# Nanobody substitutions against a UBN2_3 domain

This site asked a binder to cover exposed leucines on a helix, satisfy the charged side chains beside them, and accommodate a neighbouring loop bearing a tryptophan. The target was a UBN2_3 domain-containing protein from Pentapetalae, and the binder was a nanobody. All structures and binding effects described here came from computational prediction, not from experiments.

Target sequence: MTNIKNWKFITLDIFGKNYLSWILDVKLHLSAKKLRHTIEEENIASNEERVTALIFLRHHIDDGLKYEYRTVENPLELWQNLNDRFEHLKVVVLPKALNDWSQLRLK

Starting nanobody: QVQLQESGGGLVQAGGSLRLSCAASGSVSSDSAMGWYRQAPGKQREFVASSMRGAPYRAGSVKGRFTISRDNAKNTVYLQMNSLEPEDTAVYYCNVMNYRGDYWGQGTQVTVSA

This is the structural model for those sequences.
Amino acid sequence: MTNIKNWKFITLDIFGKNYLSWILDVKLHLSAKKLRHTIEEENIASNEERVTALIFLRHHIDDGLKYEYRTVENPLELWQNLNDRFEHLKVVVLPKALNDWSQLRLK
Amino acid sequence: QVQLQESGGGLVQAGGSLRLSCAASGSVSSDSAMGWYRQAPGKQREFVASSMRGAPYRAGSVKGRFTISRDNAKNTVYLQMNSLEPEDTAVYYCNVMNYRGDYWGQGTQVTVSA
Repeated sequence: MTNIKNWKFITLDIFGKNYLSWILDVKLHLSAKKLRHTIEEENIASNEERVTALIFLRHHIDDGLKYEYRTVENPLELWQNLNDRFEHLKVVVLPKALNDWSQLRLK
Repeated sequence: QVQLQESGGGLVQAGGSLRLSCAASGSVSSDSAMGWYRQAPGKQREFVASSMRGAPYRAGSVKGRFTISRDNAKNTVYLQMNSLEPEDTAVYYCNVMNYRGDYWGQGTQVTVSA
């Protein structure tokens, strides 16, 4: 059994205002539930583990995000989609801006 | 970057106690999770306990036997392990988790003999 009495786990804001804190809350809760591997690449999670993690993730995101990703049935895919959506919030300073070389870097 | 140093492991008889310490060097904010994972031979690393934003989190298997505490002034997290069982035998790893990723210590061996 996991002690969760004082966990103040706020759902992910639709604009990602709490995204950085939400990442930590998700990672820690899934670790405590023995489900951390469900959001890791190349995992071998069972279907029951995947469903449990997916329900957990869906319960901790804004209803608008839940609706937008309503067809996603894999917790890793949902996790990756949300990270892709909000990853710009992780960077305090972008790597040397792509705009300096973007036209020259044969994209 | 965060460097972690664990201490306090060792050999103990079943029913005994140990206290693990982990001191972090570098920047560790109160938002970071500081805690412990363990890995027994042939098993995956598993969560034991963590402290985040002043709250303790423990795996169900150790609830009531292990207590986690944190001294933010010293950047140190402690794991008090009581009523140890042979199943608790593992390498215990300190972990700091922030939004950038996980940082791991080198591990300290805990061996619980019957």

Residues are numbered sequentially along each chain, without an antibody numbering scheme. Initially, binder Phe47, Ser50, Met52, Tyr57 and Met97 surrounded target Leu28, while binder Arg53 and Asp102 formed salt bridges with target Asp25 and Arg36, respectively. Each step modified the parent, meaning the best design so far, and was compared with it.

1. Y57L replaced a tyrosine in the binder's CDR2 loop that lay against target Trp7 and Leu28. The substitution was predicted to boost binding and was carried forward. In a shifted pose, Leu57 touched target Thr2 and Trp7, binder Pro56 gained a backbone hydrogen bond with target Thr2, and binder Phe47 reached target Ile4. Binder Tyr37 lost its hydrogen bond to target Ser31. The smaller side chain probably let CDR2 settle alongside the target's N-terminal segment.

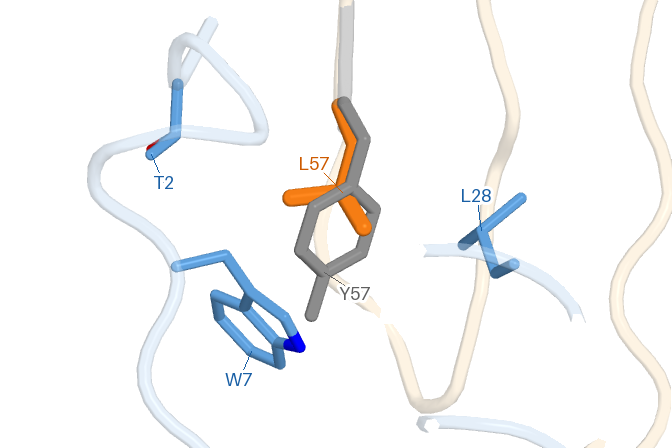
Y57L is shown with the old binder laid onto the new pose, the old side chain gray, the new one orange, and target Thr2, Trp7 and Leu28 blue. These views use one predicted model apiece and draw its polar contacts as dashes; some don't hold up in repeat predictions, and the text doesn't count them.

2. R53K+L57I changed the CDR2 arginine paired with target Asp25 and the leucine touching target Thr2 and Trp7. The variant underperformed in silico. Lys53 kept the salt bridge and hydrogen-bonded to target Ser21, while Ile57 met target Ile4 and Trp7. Binder Ser50 lost contact with target Leu28. Isoleucine's branching near the backbone may have fitted less well, but neither substitution was tested alone.

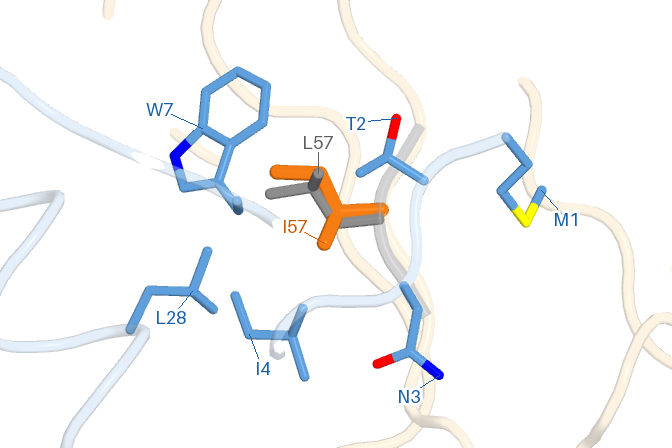
L57I is shown with target Thr2, Ile4, Trp7 and Leu28.

3. R58Y+Y99I altered both CDR2 and CDR3. Binder Arg58 had touched target Met1 and Asn3 and formed backbone hydrogen bonds with target Thr2 and Ile4, while binder Tyr99 had rested on target Leu20 and Lys90. The predicted effect was strongly negative. The pose moved, Tyr58 only grazed target Asn3, and Ile99 contacted target Leu20 and Leu24. Lost backbone pairing was a plausible cause, though this step could not apportion the blame.

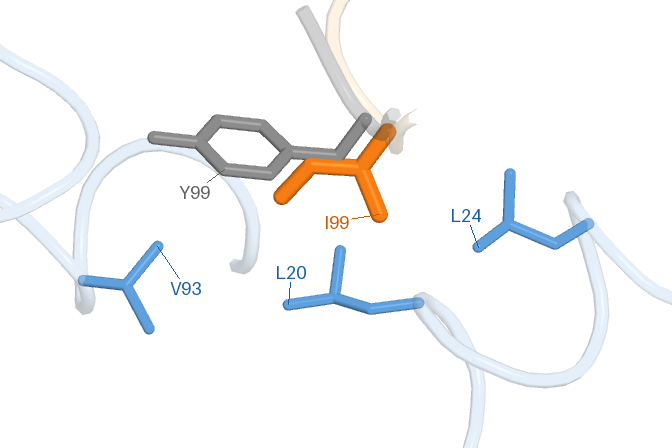
Y99I is shown with target Leu20, Leu24 and Val93, the old binder laid onto the new pose.

4. Y99K+D102Q replaced the CDR3 tyrosine beside target Leu20 and Lys90 and the aspartate paired with target Arg36. The result was far inferior by the score. No reliable pose emerged, so new contacts could not be assigned. Adding a positive charge and removing a negative one may have suited this basic neighbourhood poorly.

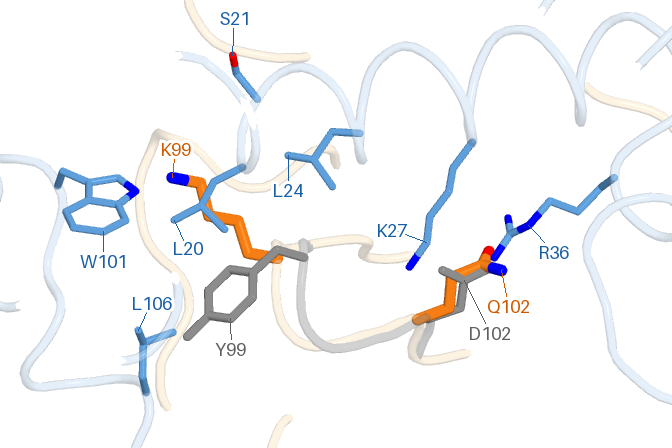
Y99K+D102Q is laid onto the parent's pose near target Leu20, Leu24, Lys27 and Arg36.

5. D102N exchanged the binder's partner for target Arg36 for a neutral amide of similar size. This alone was predicted to diminish binding greatly. Again the nanobody could not be placed with confidence. Because asparagine nearly preserves aspartate's shape, the outcome suggested that the negative charge mattered.

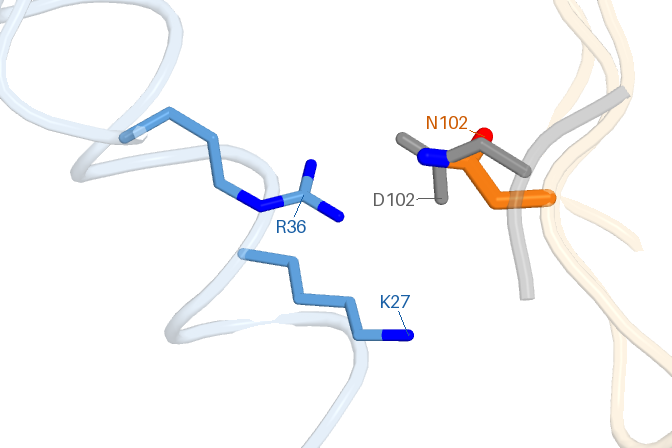
D102N is laid onto the parent's pose near target Lys27 and Arg36.

6. R58Y, now alone, replaced the CDR2 arginine that ran along target Met1 through Ile4. It underperformed badly in silico. Tyr58 made no lasting target contact, and binder Pro56 lost its backbone bond to target Thr2. This substitution was therefore sufficient for a large penalty like that of step 3. Although any backbone here could in principle pair, arginine's long, flexible side chain apparently helped hold it in position.

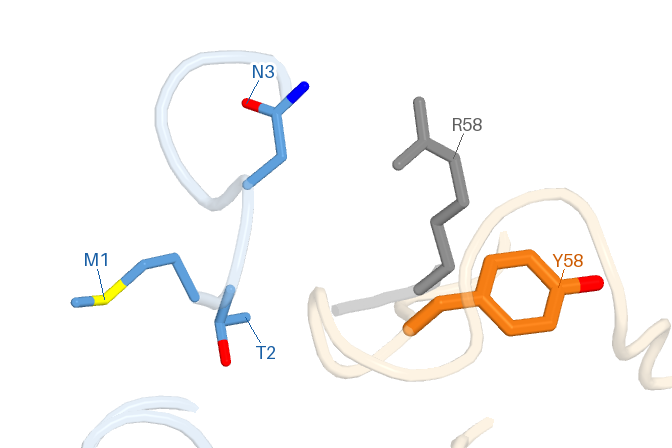
R58Y is shown with target Met1, Thr2 and Asn3.

7. L57F put an aromatic ring where the binder's leucine touched target Thr2 and Trp7. The predicted effect was negative. Phe57 lay against target Trp7 and Leu28, as the original tyrosine had, and the shifted pose restored binder Tyr37's bond to target Ser31 while breaking binder Pro56's bond to target Thr2. A ring here seemed to favor the starting arrangement.

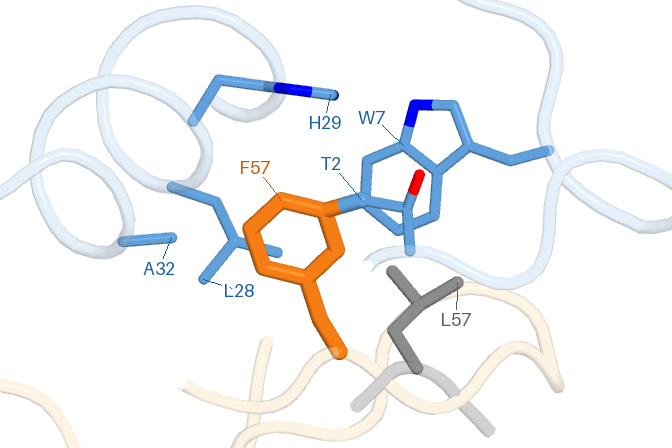
L57F is shown with target Thr2, Trp7 and Leu28.

8. P56L replaced the CDR2 proline that touched target Met1 and bonded to the backbone of target Thr2. By the score, it was far inferior to the parent. Leu56 merely brushed target Trp7, and in the altered pose binder Arg58 lost its hold on target Met1 and Thr2. Proline's ring restricts backbone rotation, which probably shaped the loop for pairing.

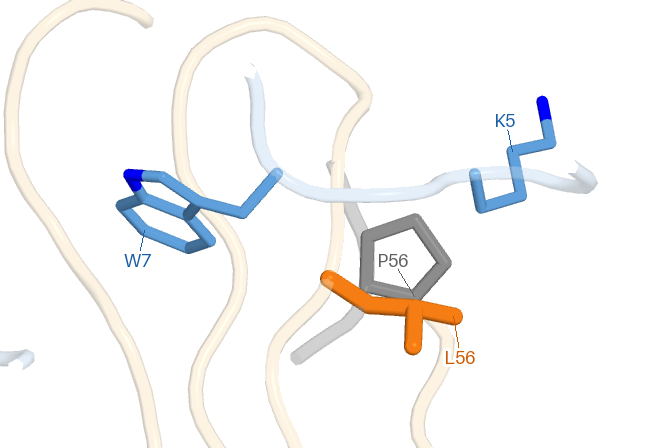
P56L is shown with target Lys5 and Trp7, the old binder laid onto the new pose.

9. S27D+P56F changed a CDR1 serine with no stable target contact and the proline beside target Met1 and Thr2. The pair was predicted to diminish binding. Asp27 stayed unengaged, Phe56 only skimmed the target's N-terminal region, and the pose shifted, taking binder Phe47 off target Ile4 and Leu28. Losing proline was the likelier cause, although the added charge was not tested separately.

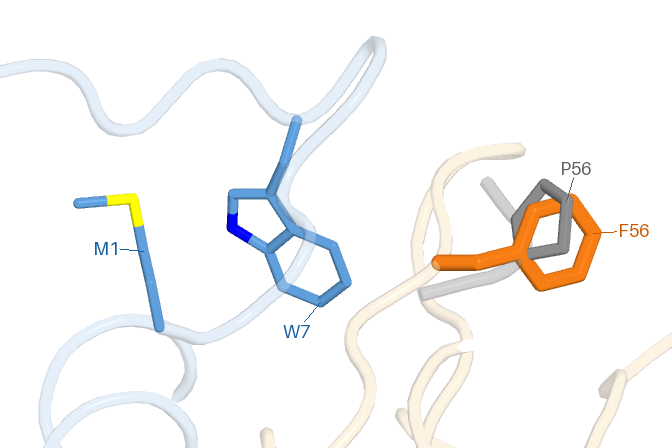
P56F is shown with target Met1 and Trp7.

10. R58Y+Y99L replaced the arginine lining the target's N-terminus and the tyrosine contacting target Leu20 and Lys90. This variant underperformed in silico. The pose shifted and CDR2's backbone bonds were again lost, while Leu99 nestled against target Leu20, Ile23 and Leu24. The penalty was milder than for R58Y alone, hinting that leucine suited this hydrophobic patch, but Y99L was never tried by itself.

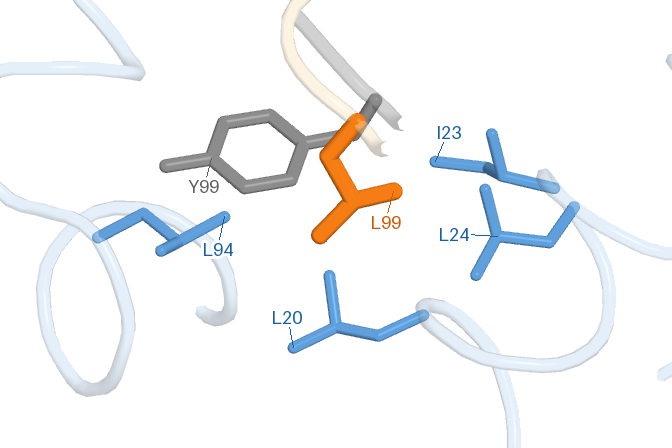
Y99L is shown with target Leu20, Ile23 and Leu24, the old binder laid onto the new pose.

11. R53T+R100Y removed the CDR2 arginine paired with target Asp25 and a CDR3 arginine lacking any persistent contact. Predicted binding was sharply diminished. Thr53 formed no salt bridge and scarcely reached target Arg105, while Tyr100 found no steady partner. A short, neutral side chain presumably could not satisfy target Asp25, though either substitution may have contributed.

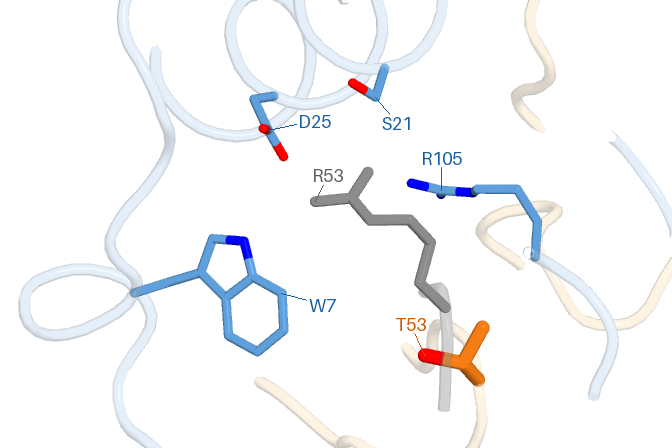
R53T is shown with target Ser21, Asp25 and Arg105.

12. S50K+G101A enlarged a CDR2 serine resting on target Leu28 and a CDR3 glycine in marginal contact with target Lys27. The predicted effect was large and negative. Lys50 still touched target Leu28, Ala101 had no stable contact, and binder Arg58 lost target Asn3. These modest changes did not explain the size of the penalty. Placing a charge against leucine, or losing glycine's flexibility, could have been responsible.

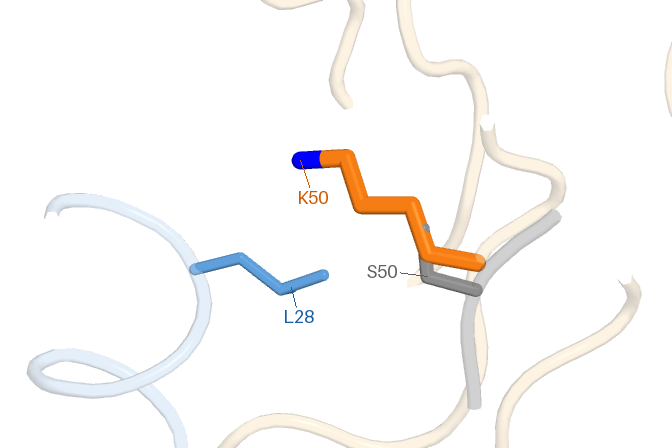
S50K is shown with target Leu28.

13. R53H+R100H put histidines in place of the binder's partner for target Asp25 and its unengaged CDR3 arginine. The variant was inferior by the score. His53 held no steady contact, and His100 only grazed target Lys90. Histidine is shorter than arginine and mostly neutral, so the missing salt bridge was again a likely cause, with position 100 again confounding the comparison.

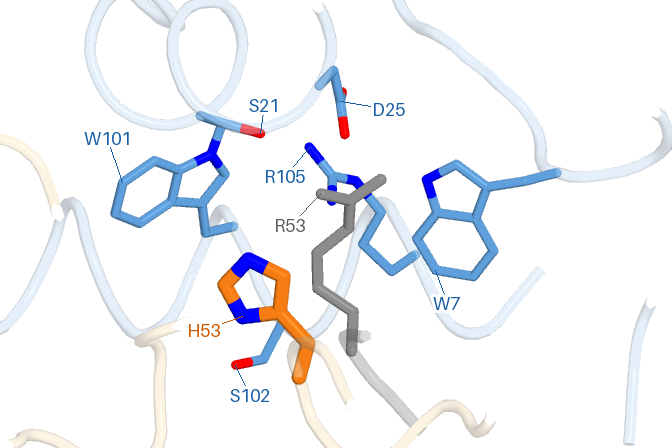
R53H is shown with target Trp7, Ser21 and Asp25.

14. Y99G+D102E removed the CDR3 ring lying on target Leu20 and Lys90 and lengthened the acid paired with target Arg36. It underperformed the parent by a wide margin in silico. Glu102 kept the salt bridge, but Gly99 made only glancing contacts. An uncovered hydrophobic patch was a reasonable explanation, although glutamate's extra length could also have hurt.

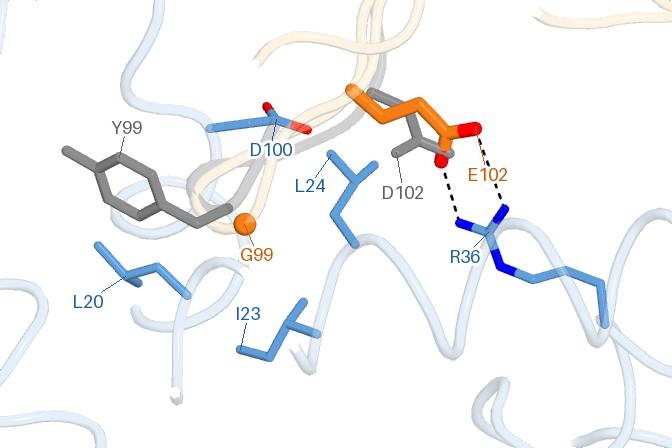
Y99G+D102E is shown with target Leu20, Ile23, Leu24 and Arg36, the old binder laid onto the new pose.

15. P56S placed a small polar residue where the binder's proline met target Met1 and Thr2. It was predicted to diminish binding. The pose moved, Ser56 lightly brushed target Trp7, and binder Arg58 lost its backbone bond to target Thr2. Small, aliphatic and aromatic replacements had all accompanied losses, pointing to proline's backbone constraint more than its size.

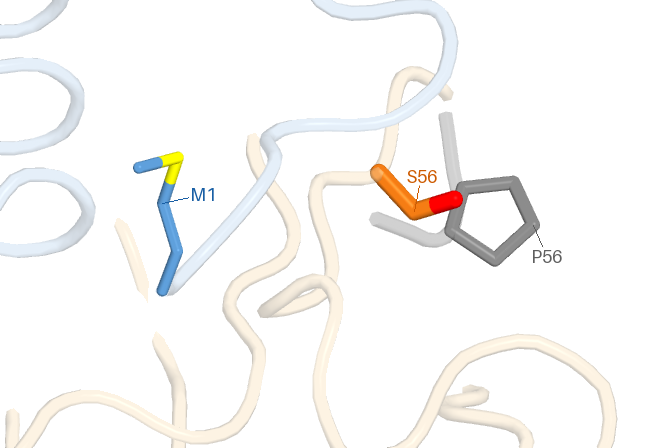
P56S is shown with target Met1.

16. S50T+N98S changed the CDR2 serine on target Leu28 and a CDR3 asparagine that only grazed target Leu24 and Lys27. The variant outperformed the parent in silico, and both substitutions were kept. Thr50 maintained contact with target Leu28, and Ser98 hydrogen-bonded through its backbone to target Lys27. Threonine's extra methyl may have improved packing, or the smaller serine may have let CDR3 approach more closely, but their contributions were not separated.

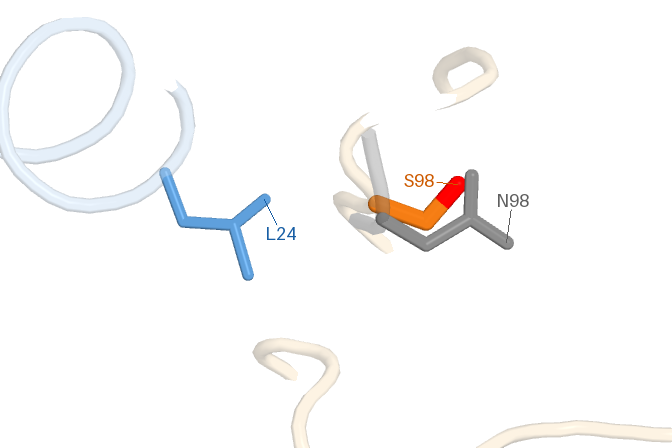
N98S is shown with target Leu24.

The best design overall carried S50T+Y57L+N98S. It was superior to the starting nanobody by the score, and its interface was predicted with moderate confidence.

Final nanobody: QVQLQESGGGLVQAGGSLRLSCAASGSVSSDSAMGWYRQAPGKQREFVATSMRGAPLRAGSVKGRFTISRDNAKNTVYLQMNSLEPEDTAVYYCNVMSYRGDYWGQGTQVTVSA

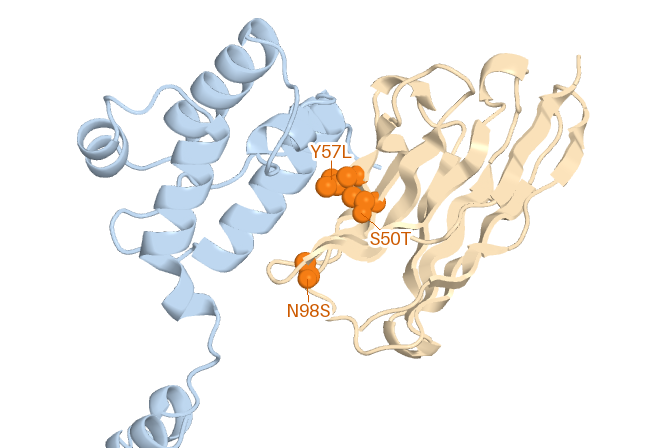
The final complex is shown with the target pale blue, the binder pale orange, and the side chains of S50T+Y57L+N98S as orange spheres.

The predictions favored a binder whose CDR2 backbone paired with target Thr2 and Ile4. That arrangement was best supported by a rigid proline at binder position 56, leucine at 57 and arginine at 58. Replacing the proline, or placing an aromatic ring at 57 or 58, was disfavored.

On the target helix, the predictions favored hydrophobic cover for Leu28 from binder Phe47, Met52 and Met97, with a small, neutral residue at 50. They also favored a substantial hydrophobic side chain at binder position 99, over target Leu20 and Ile23. Lysine at 50 and glycine at 99 looked best avoided, though each was tested only with another substitution.

Around that core, the predictions favored complementary charges: binder Arg53 facing target Asp25, and binder Asp102 facing target Lys27 and Arg36. The evidence was clearest for Asp102, where even a neutral residue of the same shape greatly diminished predicted binding.